# Mutations in a nanobody designed against a CENP-V/GFA domain protein

## The starting design and its pose

The target was a CENP-V/GFA domain-containing protein from Sulfurovum sp. FS06-10, possibly a single domain of it, and the binder was a 126-residue nanobody. All structures and outcomes described here were computed by structure prediction, and none was tested experimentally.

Target sequence: MGSIIYAECECGYKKDRMLIGGGMANFNRRCNFPYYCDTCNAIIVHNAFIEPAYCTCGNLLVRYDNEDLSTKNPETRICFTWGANNQKLILTHNKYLCPECKKYGLEWSASGCWD

Starting nanobody sequence: QVQLQESGGGLVQAGGSLRLSCAASERTSSISEMGWFRQGPGKEREFAAAISWSDGSTYYADSVKGRFTISRDNDKNTVYLQMNSLKPDDTAVYYCAAEVYRFDSSGNSVSNEFYWGQGTQVTVSS

Folding the sequences together gives this model.
């Protein structure tokens, strides 16, 4: 089971129903997470077990927990620990880089669980 | 913190049955899923079965479908694995697992945690 999240920016940009994580059945093979494509100006959900991450446009994706994509006001909002490596994938209450307006106004929200 | 207690492992002949149990240390509304993984000799730990705590949906690895049945006790944080038609290839340490989501009261903060039991040995003789 995983989380359903969405993103909203002060500029009006939205991305709904991102299916994050992977659940027990995908424990060692899939952990979906949001990535930034600066070419497509979009949030791309991509499997964090597959690195490096490429967009369909061919360009390299940047995972949204990258320090450069958020303000430096640390809080923990979403934490995932998957696979044998005990890695944590974290989104916080910080403001994140909006793919549309390129300002730090993007925020994450959670709305339920998926399978 | 959630602690998991497995029981019910042992030695059984091929074609036989075993029933595993796993209890979580405390009642909590934040458990989202409980299930079983297994690790055979010389193999990586693999998913076997899971049951969703919200709607009771069940999920099985292809290697156990039709032979294993996962269930839960509605009044307890307890999950069961009924293992029928056991084969020597089912020999493994079976680990109970629990997935926990925590939502804060002020917003949409979500924390996802994964807890493991210590494992119980199942040995299927030919």
């Amino acid at each position: 089971m995983g989380s359903i999240i969405y993103a909203e920016c002060e500029c009006g940009y939205k991305k709904d129903r991102m299916l994050i994580g992977g659940g027990m059945a995908n424990f060692n093979r899939r952990c979906n997470f949001p990535y930034y494509c600066d070419t497509c100006n979009a949030i791309i959900v991509h499997n964090a077990f597959i690195e490096p991450a490429y967009c369909t446009c061919g360009n390299l994706l940047v995972r949204y927990d990258n320090e450069d994509l958020s303000t430096k006001n640390p809080e923990t909002r979403i934490c995932f620990t998957w696979g044998a490596n005990n890695q944590k994938l974290i989104l916080t209450h910080n403001k994140y880089l909006c793919p549309e307006c390129k300002k730090y106004g993007l925020e994450w929200s959670a709305s339920g669980c998926w399978d | 913190q959630v602690q998991l207690q497995e029981s019910g492992g042992g030695l059984v002949q091929a074609g036989g049955s075993l029933r595993l149990s796993c209890a979580a240390s405390e009642r909590t509304s934040s458990i989202s899923e409980m299930g079983w993984f297994r690790q055979g000799p010389g193999k990586e730990r693999e998913f076997a079965a899971a049951i969703s705590w919200s709607d009771g949906s069940t999920y099985y690895a292809d290697s156990v479908k039709g032979r294993f049945t996962i269930s839960r006790d509605n009044d307890k944080n307890t999950v069961y694995l009924q293992m029928n038609s056991l084969k020597p290839d089912d020999t493994a340490v079976y680990y109970c697992a629990a997935e926990v989501y925590r939502f804060d009261s002020s917003g949409n903060s979500v924390s996802n945690e994964f807890y493991w039991g210590q494992g119980t040995q199942v040995t299927v003789s030919s």

Numbering is sequential along each chain and follows no antibody scheme.

In the starting pose, binder F37, F47, A50 and F114 gathered around target M24, while F37, F114 and W116 met target F27. Binder E33 and Y101 hydrogen-bonded to the backbone of target M1. Further along CDR3, V110 and N112 made backbone hydrogen bonds with the target strand at C79. Each candidate below carried one mutation of the running best.

## CDR3 against the target's strands and loops

The first candidate changed V to W at position 110. The valine had touched target A110 and shared backbone hydrogen bonds with R77 and C79. In a word, the prediction was better, and this became the running best. The tryptophan gave up those bonds but lay against target I5, C79, F80, S109 and A110, with hydrogen bonds to H93 and the W108 backbone. Its large ring probably filled a partly hydrophobic hollow that valine could not.

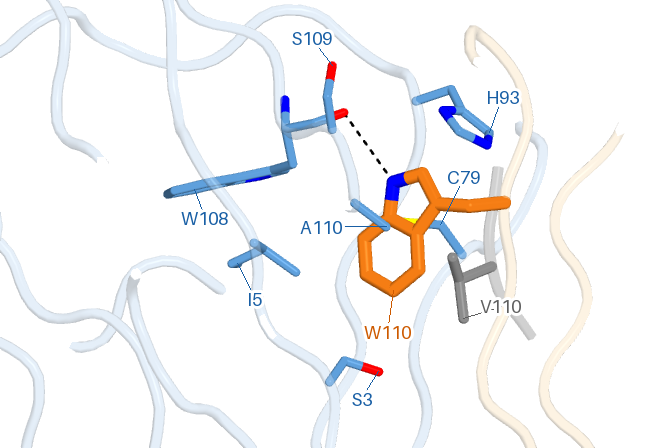
V to W at position 110 near target I5, C79, H93, W108 and A110, with the old side chain in gray, the new one in orange and target residues in blue. Here and below, any dashes link polar atoms that lie close in one sampled model; the text counts only contacts that most of the models share.

Next came E to M at position 99, where the glutamate now only grazed target M1 and M24. With this mutation, the modelled association seemed to deteriorate. Methionine rested against M1, but the backbone bonds from binder R45 to target N28 and from binder N112 to target C79 disappeared. Nonpolar contact alone apparently did not satisfy this site.

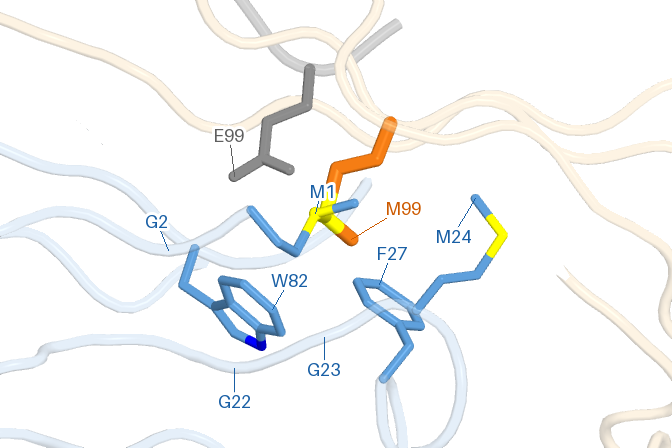
E to M at position 99, with target M1, M24, F27 and W82.

The mutation E to N at position 113 replaced a residue in slight contact with target I78 and T81. This variant was predicted to engage the target less strongly than the running best did. Asparagine only brushed T81, G83 and K88, and binder F103, W110 and S111 each lost contact area. The cost may have come from a shift in the surrounding loop.

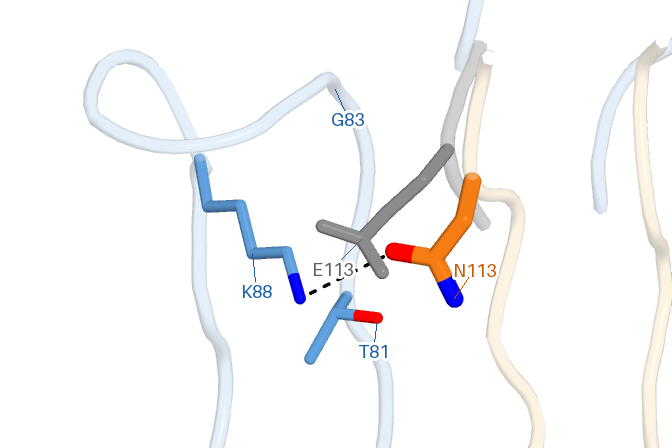
E to N at position 113, with target T81, G83 and K88 and the old binder superimposed on the new pose.

Another candidate carried F to I at position 114, whose ring had lain among target M24, F27 and W82. The isoleucine form performed worse than the running best in the prediction. It retained only F27, suggesting that the broad aromatic ring was needed to span this hydrophobic cluster.

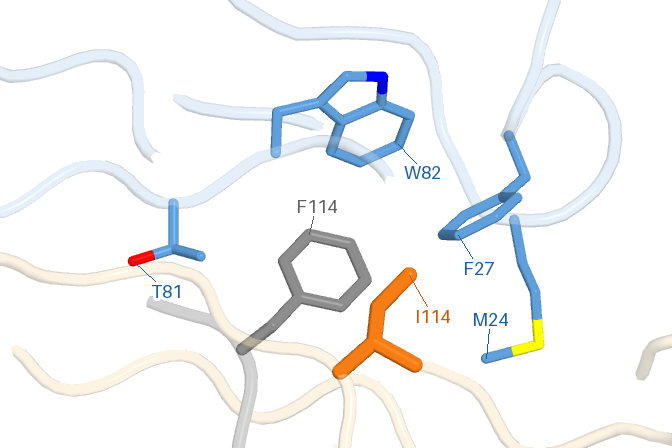
F to I at position 114, with target M24, F27 and W82.

## The target's N-terminus and the strand at C79

In CDR1, S to Y at position 32 replaced a serine that touched target M1. The computed binding verdict was unfavorable. Tyrosine kept M1 and reached C113, but binder R45, F103 and S111 lost their contacts with target N28, A110 and C79, respectively. The added bulk may have nudged the pose.

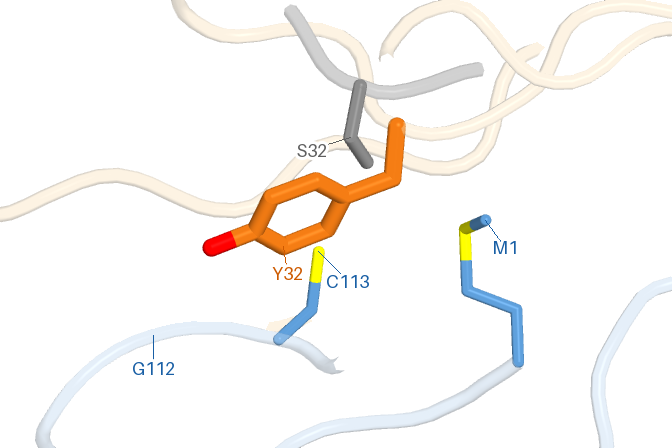
S to Y at position 32, with target M1, G112 and C113.

The next mutation was N to P at position 112. The asparagine had hydrogen-bonded to target S3, touched F80 and paired its backbone with C79 and T81. The result was a large loss of predicted affinity. Proline leaned on F80 and W82 but kept none of the hydrogen bonds. With no backbone NH and no polar side chain, it was probably unable to sustain either the strand pairing or the link to S3.

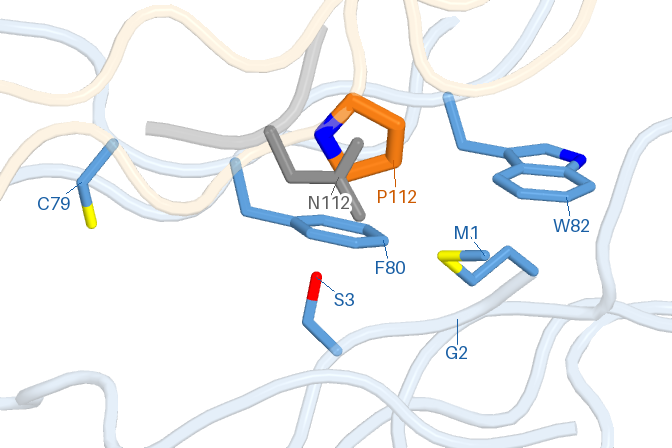
N to P at position 112, with target S3, C79, F80 and W82.

A further candidate changed S to G at position 109, a residue only marginally in contact with target R77 and H93. The prediction could be summed up as worse. Glycine still skimmed H93, but binder N112 lost its backbone bond to target C79. Greater flexibility may have loosened this stretch of CDR3.

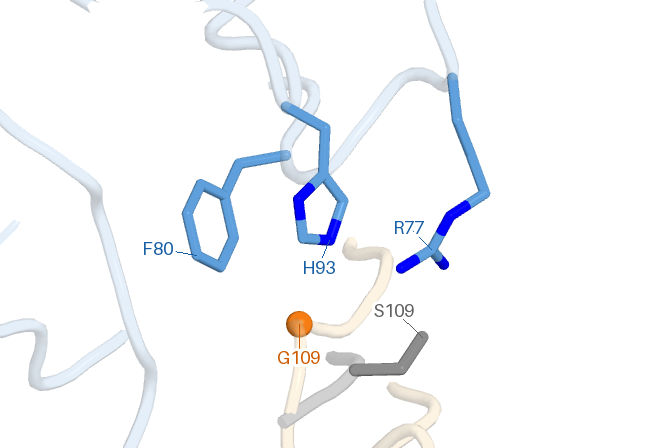
S to G at position 109, with target R77, F80 and H93.

The mutation E to S at position 99 shortened the side chain lying loosely beside target M1 and M24. The predicted association appeared to weaken. Serine touched the same residues just as lightly, while binder S111 and N112 lost their hold on target C79. It was probably too short to offer anything in return.

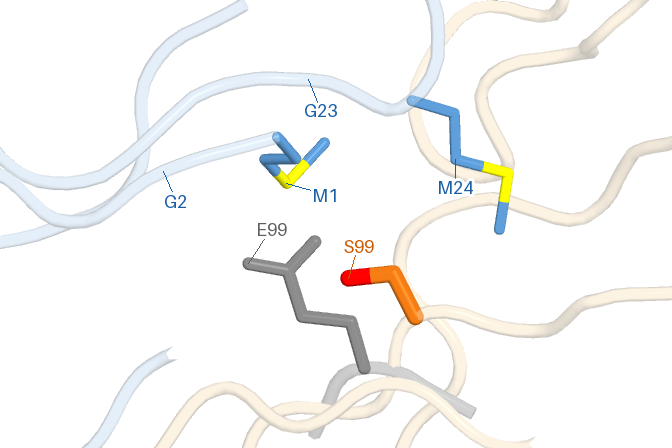
E to S at position 99, with target M1, G2, G23 and M24.

With N to S at position 112, the residue that bonded to target S3, C79 and T81 and touched F80 was varied again. This variant was computed to bind less strongly than the running best. Serine preserved only the backbone bond to T81, and binder E33 and D55 came close to the like-charged target D115. Since serine has a backbone NH, the asparagine side chain itself seemed to matter.

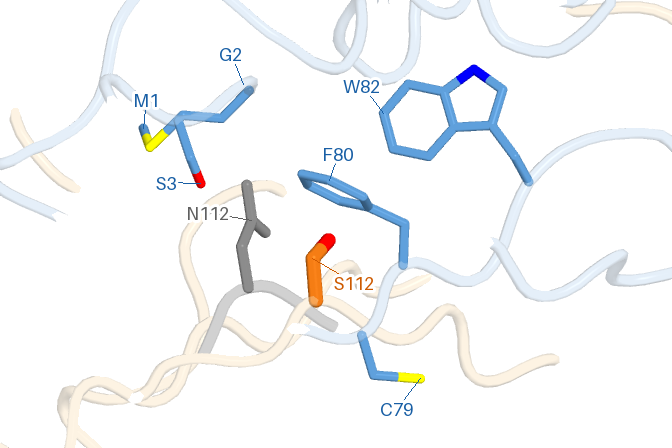
N to S at position 112, with target S3, C79 and F80.

## Around target M24

In CDR2, A to W at position 50 enlarged a residue that sat against target M24. The tryptophan form fared worse than the running best in the model. It touched M24, but binder E33 and F37 no longer packed there, so the ring probably crowded an already well-fitted pocket.

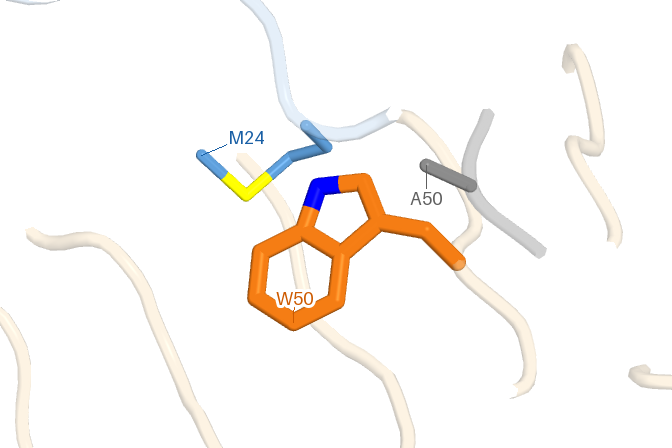
A to W at position 50, with target M24.

The following candidate had E to D at position 99, again altering the weak contact with target M1 and M24. The predicted verdict on binding was unfavorable. Aspartate hydrogen-bonded to the M1 backbone, and binder S52 and S54 bonded to target D115. However, binder D55 also approached that acidic residue, and the backbone bonds to target N28 and C79 were lost. The shorter side chain may have reached M1 only by shifting the pose.

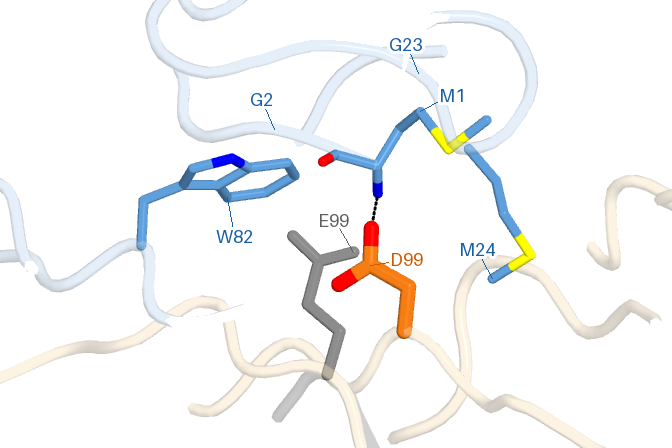
E to D at position 99, with target M1, M24 and W82.

## CDR3 beside target A110 and M1

The mutation F to V at position 103 removed a ring that rested on target A110. Predicted affinity fell. Valine hardly reached A110, and binder N112 lost its backbone pairing with target C79 and T81. The phenylalanine may have braced the loop as well as covering A110.

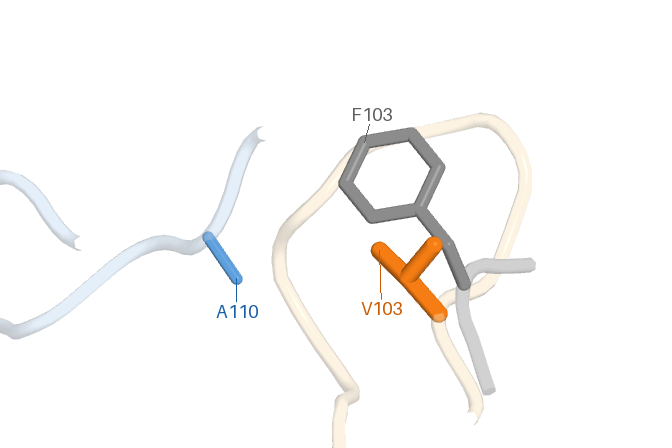
F to V at position 103, with target A110.

Then came N to K at position 108, where the asparagine had only glancing contact with target H93. Put in one word, the computed outcome was better, and the mutation joined W110 in the running best. Lysine formed a salt bridge with target E8, and binder G107 gained a backbone hydrogen bond with target A110. The long, positive side chain likely anchored the loop to a previously unused acidic residue.

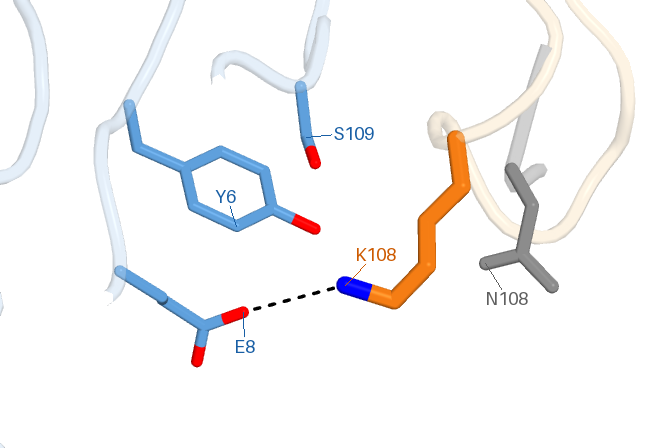
N to K at position 108, with target Y6, E8 and S109.

On that background, E to Q at position 99 replaced the glutamate that still made little contact with target M1 and M24. The modelled association seemed to improve, and Q99 was carried forward. Glutamine both packed against M1 and hydrogen-bonded to its backbone. Binder N112 also bonded to that backbone, though it lost contact with target F80. A neutral amide of glutamate's length apparently combined what methionine and aspartate had each offered in part, although those variants and the serine one had lacked K108.

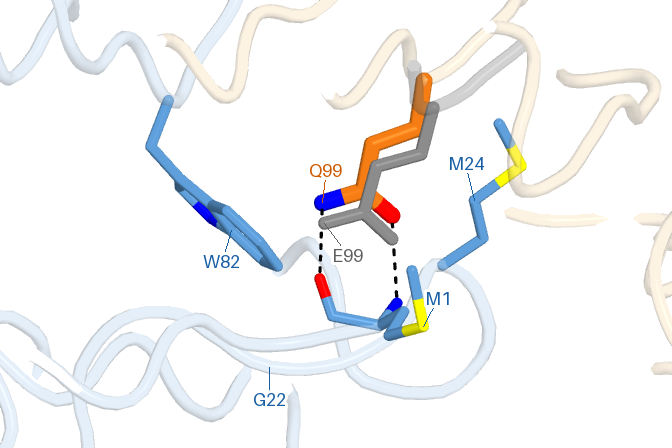
E to Q at position 99, with target M1, M24 and W82.

The mutation Y to R at position 101 replaced a tyrosine that lay against target M1 and C113 and hydrogen-bonded to the G112 backbone. This variant was expected to engage the target less strongly than the running best. Arginine kept only C113, and binder S32 and N112 lost their contacts with target M1. The flat ring probably helped to seat the target's N-terminus.

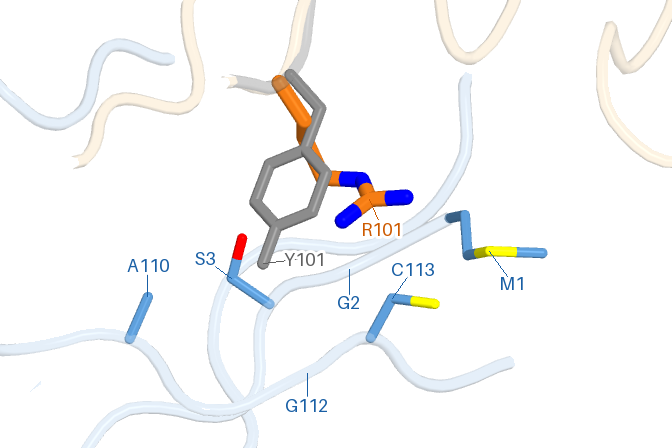
Y to R at position 101, with target M1, G112 and C113.

## The overall best design

The best design combined W110, K108 and Q99. It was predicted to bind far better than the starting design, and its interface was modelled with confidence.

Final sequence: QVQLQESGGGLVQAGGSLRLSCAASERTSSISEMGWFRQGPGKEREFAAAISWSDGSTYYADSVKGRFTISRDNDKNTVYLQMNSLKPDDTAVYYCAAQVYRFDSSGKSWSNEFYWGQGTQVTVSS

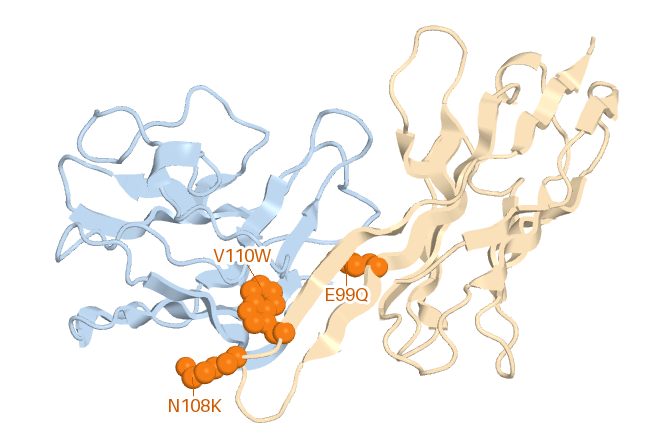
The final complex, with the target in pale blue, the binder in pale orange and the side chains that differ from the start as orange spheres.

## What the predictions favor at this site

The predictions favored a CDR3 held against the target's strands by a large aromatic residue at binder position 110, a lysine at 108 reaching target E8, and an asparagine at 112 bonding to target S3 while pairing with C79 and T81. Around target M1, they favored a long, neutral amide at 99 and tyrosine at 101. Phenylalanine was preferred at 103, over target A110, and at 114, among target M24, F27 and W82. Binder F37, F47 and W116 completed the cover over target M24 and F27, but were never varied.

Proline at 112 was the most strongly disfavored change. The predictions also argued against bulky residues at 32 and 50, smaller aliphatic residues at 103 and 114, arginine at 101, glycine at 109, serine at 112, asparagine at 113, and methionine, serine or aspartate at 99. A new local contact often failed to help when contacts elsewhere gave way, particularly the backbone pairing with target C79.